A nanobody against ribonuclease 3

The surface our nanobody covers is mostly helical, with a stretch of aliphatic and aromatic side chains and a pair of glutamates. It belongs to the RNase III domain of ribonuclease 3 from Francisella philomiragia subsp. philomiragia.

Here is the target: YSRLYKILGYSFKNYTLLVRALTHRSKTKKNYERLEFLGDSILGFVIAEVLYMEFPDLAEGKLSQIRSKLVKGVTLANLALNFKLDEYIILGASEQGGHKREKILEDVFEAIIGAIYLDSD

And here is the starting nanobody: EVQLQESGGGLVQAGGSLRLSCAASGSNSLFLYLGWYRQAPGKQREVVAVIILFGFTIYVDSVKGRFTISRDNAKNTVYLQMNSLKPEDTAVYYCNVRILRLPPTSEWGKGTLVTVSS

Folding the sequences together gives this model.
Amino acid sequence: YSRLYKILGYSFKNYTLLVRALTHRSKTKKNYERLEFLGDSILGFVIAEVLYMEFPDLAEGKLSQIRSKLVKGVTLANLALNFKLDEYIILGASEQGGHKREKILEDVFEAIIGAIYLDSD
Amino acid sequence: EVQLQESGGGLVQAGGSLRLSCAASGSNSLFLYLGWYRQAPGKQREVVAVIILFGFTIYVDSVKGRFTISRDNAKNTVYLQMNSLKPEDTAVYYCNVRILRLPPTSEWGKGTLVTVSS
């Protein structure tokens, strides 16, 4: 995974967290879904905090517009592709060929965020 | 602990260009947010440009079209390309990062001086 660590700018200490974040439910019960749940909340919080703190003159409506653009499914999927996460996604037989599906990419990106949070000190 | 090192400041004539760099070292951390800030003499520190989620950029109106923020994940480095510089851009420029943790923490660089002469 050394190439992935370079692309992310983060190196995992717990290999099991990384593998789980990359694993679709079609492969195993120990997959990215719970990490995705955590990661979605973390992303929402971090983005909201940044916008609140750094743009005090923007009205709530504008802040909400920016946040919505940043967390759209297609946005997160494009970020996942820029990190080449599609090359590392682990799919079961029934989902083979789905490595670039928008929903899977979005979910894996969120799961990676959740995994980094748990792995980081 | 994350350490930030800015570079690329200096003296430049109006209309010129500078490229600021901010290298992050000392910790294995995911940066969800990087920003460039500036503080002119006698003024409060203000945001110049930010990059969120490795690709979304926001600029203060006075630098739009002239400044570009970018990021190199492999080097943990953020850049500010400053073109068409004006005397009012004279300030100490700081980089800031937000680190993925709870509570979120931010780290600041020591700053790099940019002086734009007329």
């Amino acid at each position: 995974y050394s190439r992935l660590y370079k692309i992310l700018g983060y190196s995992f200490k717990n290999y099991t967290l990384l593998v789980r974040a990359l694993t679709h439910r079609s492969k195993t019960k120990k997959n990215y879904e719970r990490l995705e749940f955590l990661g979605d909340s973390i992303l929402g919080f971090v983005i909201a905090e940044v916008l609140y703190m750094e743009f005090p003159d923007l009205a709530e409506g504008k802040l909400s517009q920016i946040r919505s653009k940043l967390v759209k499914g297609v946005t997160l999927a494009n970020l996942a592709l820029n990190f080449k996460l599609d090359e590392y996604i682990i799919l079961g037989a029934s989902e083979q060929g789905g490595h670039k599906r928008e929903k899977i990419l979005e979910d894996v990106f969120e799961a990676i965020i959740g995994a980094i949070y748990l792995d980081s000190d | 602990e994350v350490q930030l090192q800015e570079s690329g400041g200096g003296l430049v004539q109006a209309g010129g260009s500078l490229r600021l760099s901010c290298a992050a070292s000392g910790s294995n951390s995911l940066f969800l947010y990087l920003g460039w800030y500036r503080q002119a003499p006698g003024k409060q520190r203000e945001v110049v440009a930010v990059i969120i989620l490795f690709g979304f950029t926001i600029y203060v109106d006075s630098v739009k079209g002239r400044f570009t923020i970018s990021r190199d994940n492999a080097k943990n480095t953020v850049y500010l390309q400053m073109n068409s510089l004006k005397p009012e851009d004279t300030a100490v420029y700081y980089c800031n990062v937000r680190i993925l943790r709870l509570p979120p923490t931010s780290e600041w660089g020591k700053g790099t001086l940019v002086t734009v002469s007329s």

Numbering runs sequentially along each chain, without an antibody scheme. All structures are modelled, and all binding effects are computed from them rather than measured. Each variant is compared with the parent sequence, the best design up to that point.

We begin with I to F at position 52 in CDR2 and R to W at position 101 in CDR3. The isoleucine touches target L70, while the arginine grazes Y117 and D121. Predicted binding is weaker. The tryptophan reaches target L8 and I116, but the nanobody shifts and its N28 loses target Y10 and S11, which may outweigh the gain.

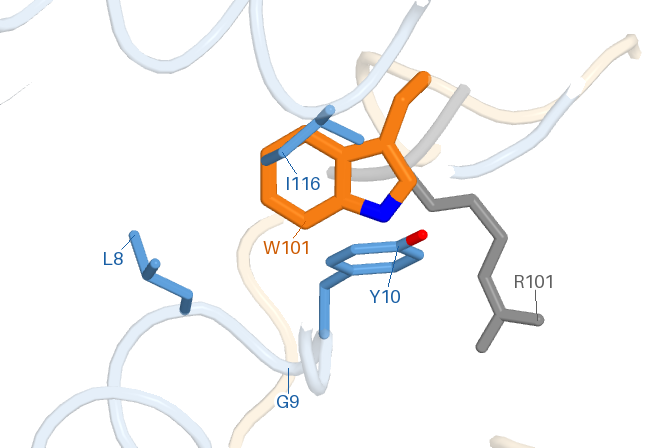
R to W at position 101 near target L8 and I116, with the old binder overlaid on the new pose, the old side chain gray, the new one orange and target residues blue. Throughout, dashed lines are the polar contacts of just the one model drawn; the text follows the consensus of the predictions, so the two can differ.

Next come L to F at position 30, F to L at position 54 and F to I at position 56. The old residues touch target I116, F83 and L70, respectively. Predicted binding is essentially unchanged, so the parent sequence stays. Binder F30 adds target Y10 and I113, perhaps offset by a lost salt bridge between binder R98 and target E54.

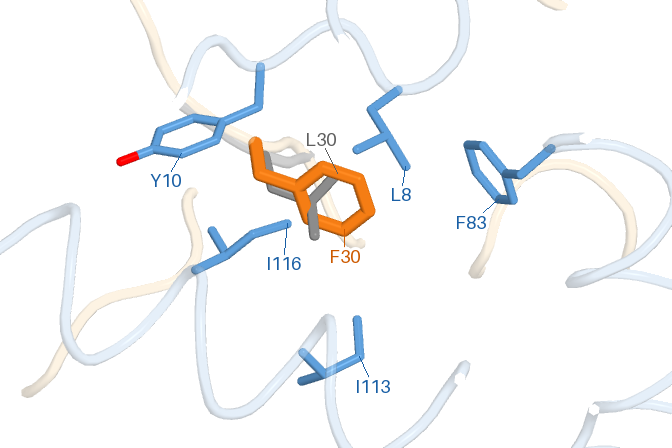
L to F at position 30, beside target Y10, I113 and I116.

Now combine L to F at position 30 and F to L at position 54 with L to K at position 32. The first two sites touch target I116 and F83, and the third rests on V46. This variant is expected to enhance affinity greatly and becomes the parent sequence. The nanobody repositions: its L54 settles among target L8, F83, F109 and I113, its F30 meets Y10, I113 and I116, and its unedited F31 gains I42, I116 and Y117. The lysine has no lasting partner. Releasing target V46 may allow a better hydrophobic fit, although no edit is tested alone.

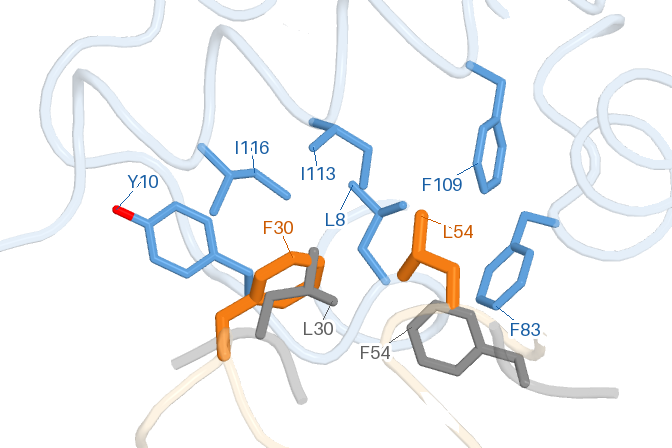
L to F at position 30 and F to L at position 54, among target L8, Y10, F83 and F109.

From there we try F to M at position 31, I to T at position 52 and Y to K at position 59. The phenylalanine covers target I42, I116 and Y117, the isoleucine meets I47 and V50, and the tyrosine brushes F55. Predicted binding is much weaker. No reliable arrangement of the complex emerges, so contacts cannot tell us why.

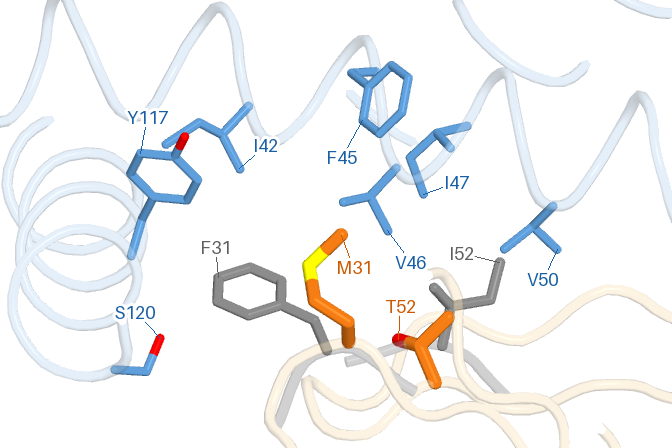
F to M at position 31 and I to T at position 52, with target I42, I47, V50 and Y117.

Consider F to W at position 31, I to M at position 52 and L to T at position 54, whose old residues sit around target I116, I47 and F109, respectively. These edits are expected to reduce affinity sharply. The binder moves, its tryptophan finds no stable partner, and its threonine lies on target L79. Losing two hydrophobic anchors is the likely cost.

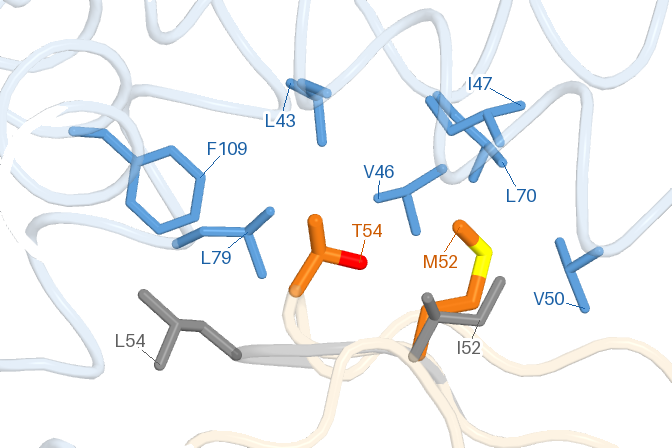
L to T at position 54 and I to M at position 52, near target I47, V50, L70 and L79.

The next variant has F to I at position 56 and P to R at position 104. The phenylalanine lies among target L43, I47, L70, L76, L79 and F109, and the proline makes no regular contact. Predicted binding is stronger, and both edits carry forward. The isoleucine retains target L43, I47, L70 and F109, the arginine pairs with target E49, and binder R101 gains target Y117 and S120. A more compact side chain, the new polar contacts, or both could be responsible.

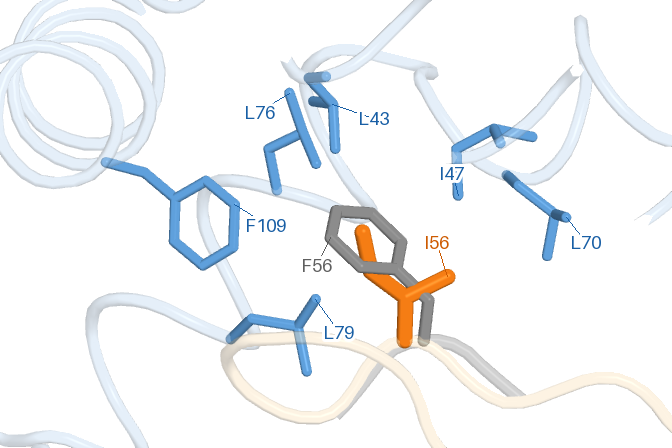
F to I at position 56, among target L43, I47, L70 and F109.

Now take F to L at position 31, Y to F at position 33 and L to F at position 100. Binder F31 covers target I42, I113, I116 and Y117, the tyrosine touches target V50 and hydrogen-bonds to E54, and the leucine meets V46. The combination is expected to reduce affinity. Both new rings make contact, but binder L31 disengages and R101 loses contacts with target Y117 and S120, suggesting a loosened edge of the interface.

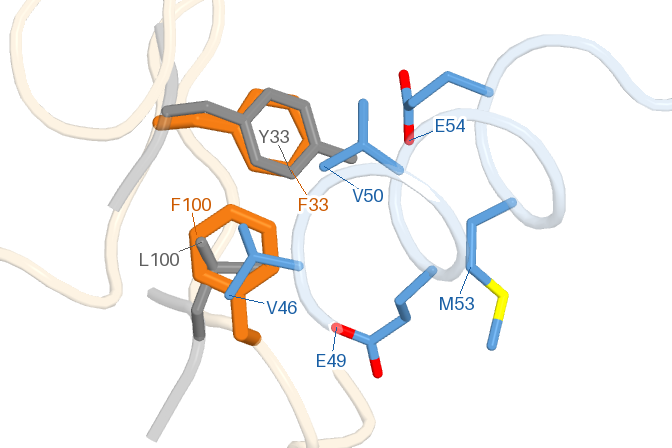
Y to F at position 33 and L to F at position 100, facing target V46, E49, V50 and E54.

What about I to T at position 58, L to G at position 100 and R to V at position 104? The isoleucine touches target L51, F55 and L70, the leucine V46, and the arginine E49. Here predicted binding is weaker. Threonine gives up target L51, the other two sites detach, and binder F31 loses target I42 and I116. Thinner hydrophobic packing probably contributes.

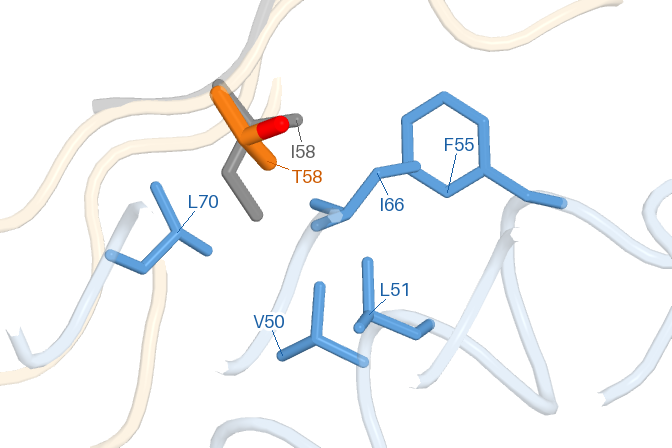
I to T at position 58, near target L51, F55 and L70.

We turn to V to I at position 50, I to V at position 58 and L to D at position 100. The binder's valine skims target V50 and E54, its isoleucine spans L51, F55 and L70, and its leucine meets V46. This set is expected to reduce affinity. Position 50 packs more closely, but position 58 loses target L70 and the aspartate stays unpaired. An acid may be poorly suited near target V46 and E49.

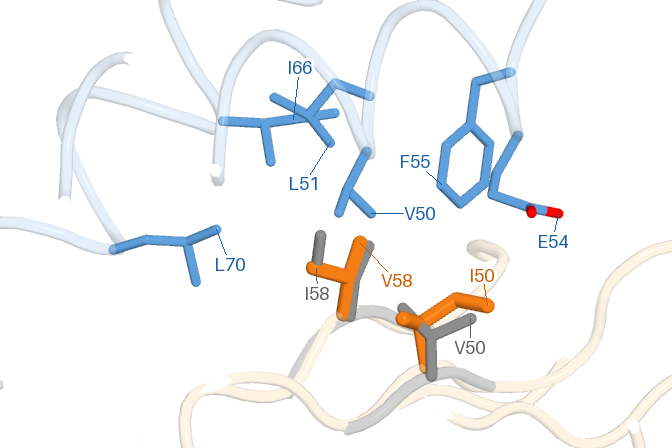
I to V at position 58 and V to I at position 50, with target V50, E54, F55 and L70.

Next is F to W at position 31, in the patch around target I116, with I to Y at position 56, which contacts target L43, I47, L70 and F109. Predicted binding is far weaker. Yet both rings pack extensively, and the tryptophan hydrogen-bonds to target S120. Binder L100 loses target V46, but the contacts hardly explain so large an effect.

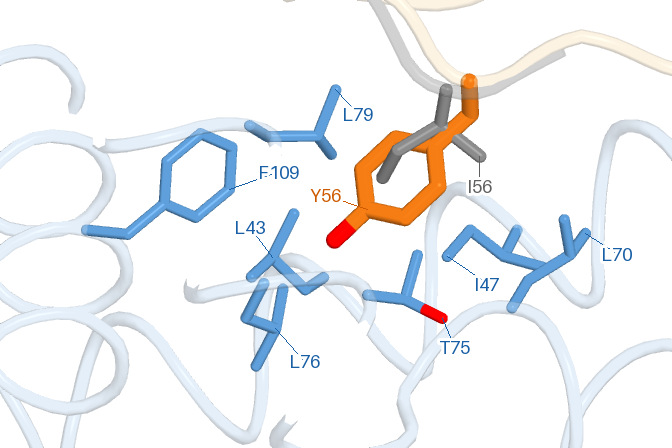
I to Y at position 56, among target L43, L70, L76 and L79.

Suppose we make Y to G at position 33, L to A at position 100 and R to G at position 101. The tyrosine touches target V50 and E54, the leucine V46, and the arginine Y117 and S120. The edits are expected to reduce affinity. The small replacements make glancing contact at most, and binder R104 loses target E49. They probably leave too much surface uncovered.

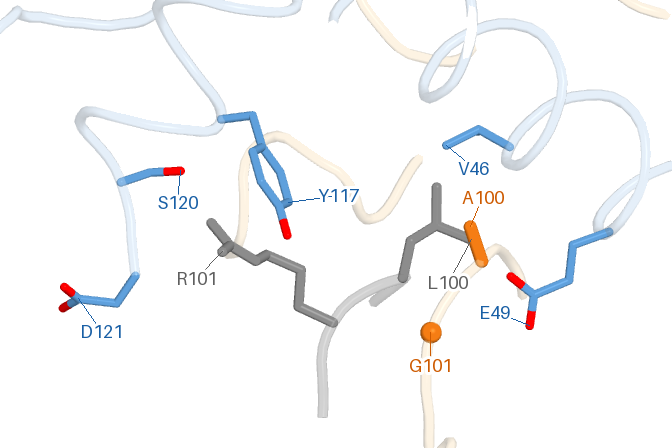
R to G at position 101 and L to A at position 100, near target V46, Y117 and S120.

Another variant brings Y to S at position 33, L to E at position 53 and L to A at position 54. The tyrosine meets target V50 and E54, the first leucine V46, and the second L8, F83 and F109. Predicted binding is much weaker. Serine and alanine scarcely reach the target, and glutamate finds no partner. Short or charged side chains appear to suit the oily surface under CDR2 poorly.

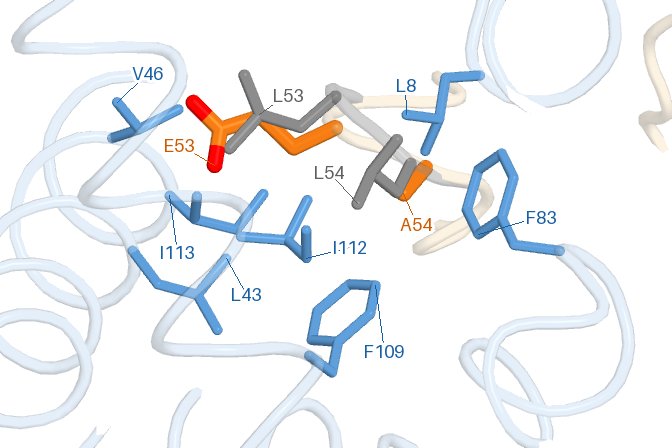
L to A at position 54 and L to E at position 53, with target V46, F83 and F109.

Then we have I to P at position 58, R to M at position 98 and L to I at position 100. The isoleucine lies by target F55, the arginine pairs with E54, and the leucine touches V46. Together these are expected to reduce affinity greatly. Positions 58 and 100 keep their partners, but the salt bridge disappears and binder K64 approaches target K69. Poorer electrostatics and backbone strain from proline are both plausible.

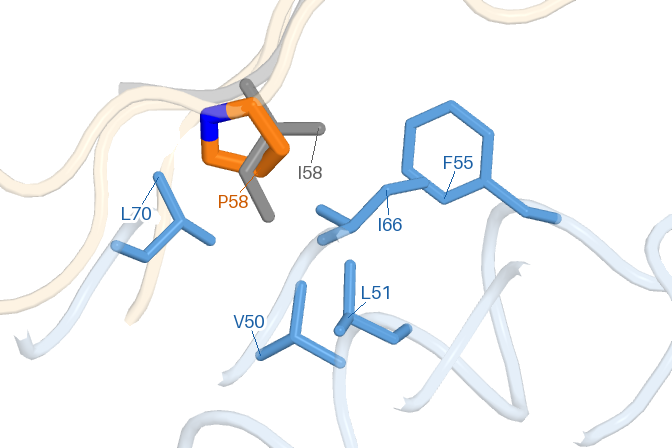
I to P at position 58, against target L51, F55 and L70.

Now look at I to Y at position 58, Y to K at position 59 and L to D at position 100. The isoleucine touches target L51, F55 and L70, the tyrosine is unengaged, and the leucine meets V46. Predicted binding comes out weaker. The new tyrosine trades target L51 for I66, and neither charged replacement engages. Binder F31 also loses target I42, I116 and Y117, which may be the greater cost.

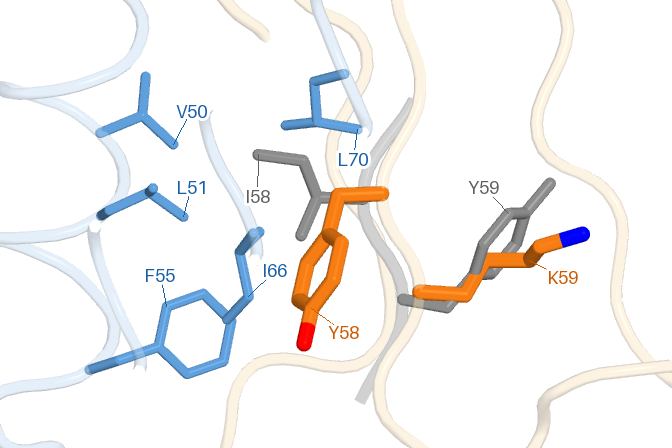
I to Y at position 58 and Y to K at position 59, near target F55, I66 and L70.

Within CDR2 we try I to A at position 52, T to A at position 57 and I to F at position 58. The first site touches target V50, the second brushes L70, and the third covers L51, F55 and L70. Expected affinity is about the same, and the parent sequence stands. The phenylalanine extends to target I47 and V50, possibly replacing the packing lost at position 52.

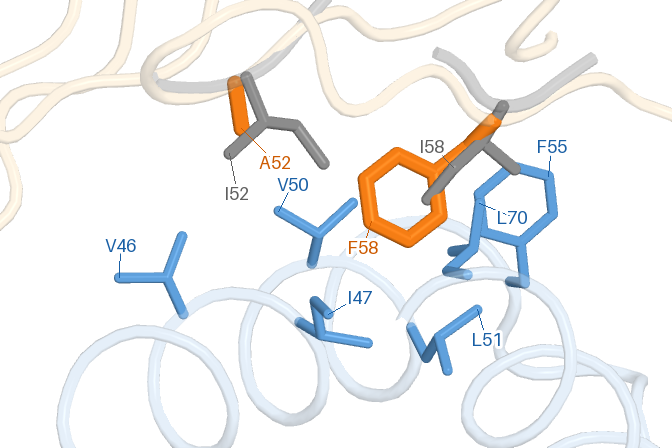
I to F at position 58 and I to A at position 52, with target I47, V50 and F55.

Our next edits are F to T at position 31, I to F at position 52 and R to N at position 98. The old residues engage the target's I116 patch, V50 and E54, respectively. They give way to a variant whose predicted binding is weaker. The new ring covers target V46, I47 and V50, apparently too little compensation when both threonine and asparagine fall out of contact.

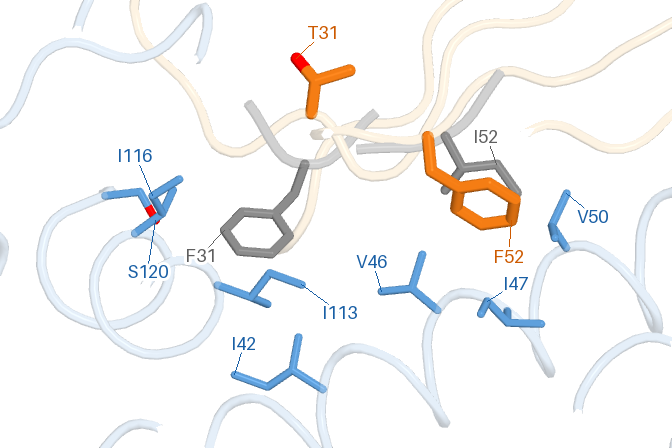
F to T at position 31 and I to F at position 52, near target I42, V46, V50 and I116.

Take G to Y at position 55, T to R at position 57 and L to K at position 100. The glycine and threonine lightly touch target L79 and L70, and the leucine rests on V46. This is expected to reduce affinity substantially. Tyrosine reaches target F83, but lysine makes no lasting contact, binder I56 loses target L43, and binder N73 loses a hydrogen bond to the target backbone. The added bulk may disturb the surrounding fit.

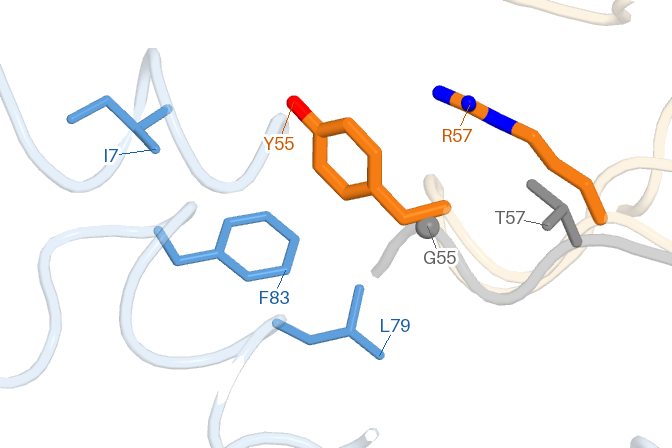
G to Y at position 55 and T to R at position 57, with target I7, L79 and F83.

In CDR3 we make R to P at position 98 and R to P at position 101. One arginine pairs with target E54, and the other holds Y117 and S120. Predicted binding is weaker. The prolines only graze the target, and binder R104 parts from target E49. Lost polar contacts and a constrained loop could both matter.

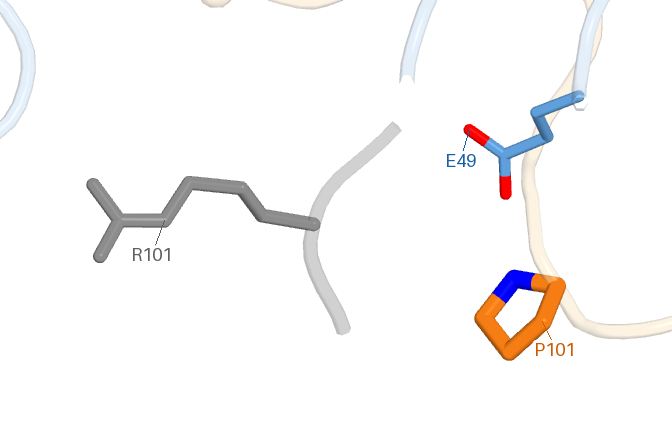
R to P at position 101 near target E49, with the old binder overlaid on the new pose.

Now consider Y to V at position 33, L to I at position 34 and L to P at position 102. The tyrosine touches target V50 and hydrogen-bonds to E54, while neither leucine has a regular partner. These edits are expected to enhance affinity, and all are kept. Valine retains target V50, and the other two remain out of contact. Binder V47 gains target E54, binder L54 gains target I112, and binder D61 pairs with target K62, although binder R104 loses its salt bridge. The benefit may be indirect, through how the loops and framework settle.

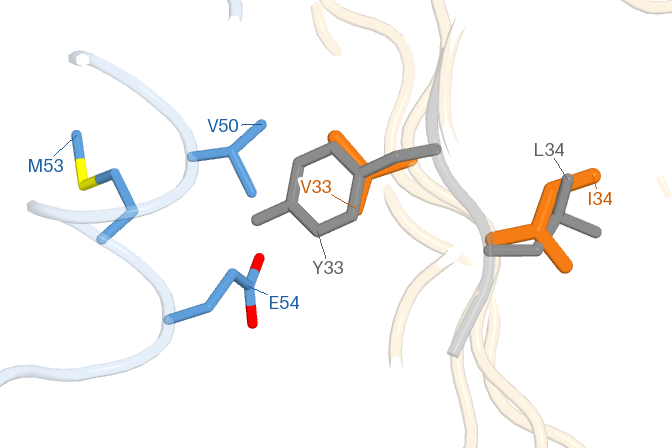
Y to V at position 33 and L to I at position 34, near target V50, M53 and E54.

That variant is the best overall, with predicted binding far stronger than at the start. It carries the new residues F30, K32, V33, I34, L54, I56, P102 and R104.

Here is its sequence: EVQLQESGGGLVQAGGSLRLSCAASGSNSFFKVIGWYRQAPGKQREVVAVIILLGITIYVDSVKGRFTISRDNAKNTVYLQMNSLKPEDTAVYYCNVRILRPPRTSEWGKGTLVTVSS

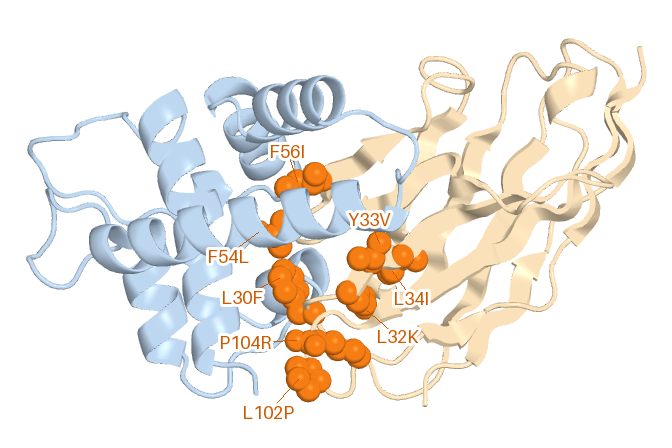
The final complex, with the target pale blue, the binder pale orange and side chains that differ from the start as orange spheres.

So what does this target want? Because the edits come in groups, lessons about single positions remain inferences. The predictions favor a broad hydrophobic face. In CDR1, that means phenylalanines at positions 30 and 31 over target Y10, I42, I116 and Y117. In CDR2, it means leucine at 53 against target L43 and V46, leucine at 54 among target L8, F83, F109 and I112, and isoleucine at 56 against target L70 and F109. Position 58 suits isoleucine, or possibly phenylalanine, beside target L51 and F55. Leucine at 100 covers target V46, and valine suffices at 33.

Around that face, the predictions favor polar partners: binder R98 for target E49 and E54, binder Y37 for target E54, binder R101 for target S120, and binder D61 for target K62. They disfavor variants that replace binder F31, even with a larger ring, shrink L54, remove the arginine at 98 or 101, or put a charge at 53 or 100, where the target offers hydrocarbon.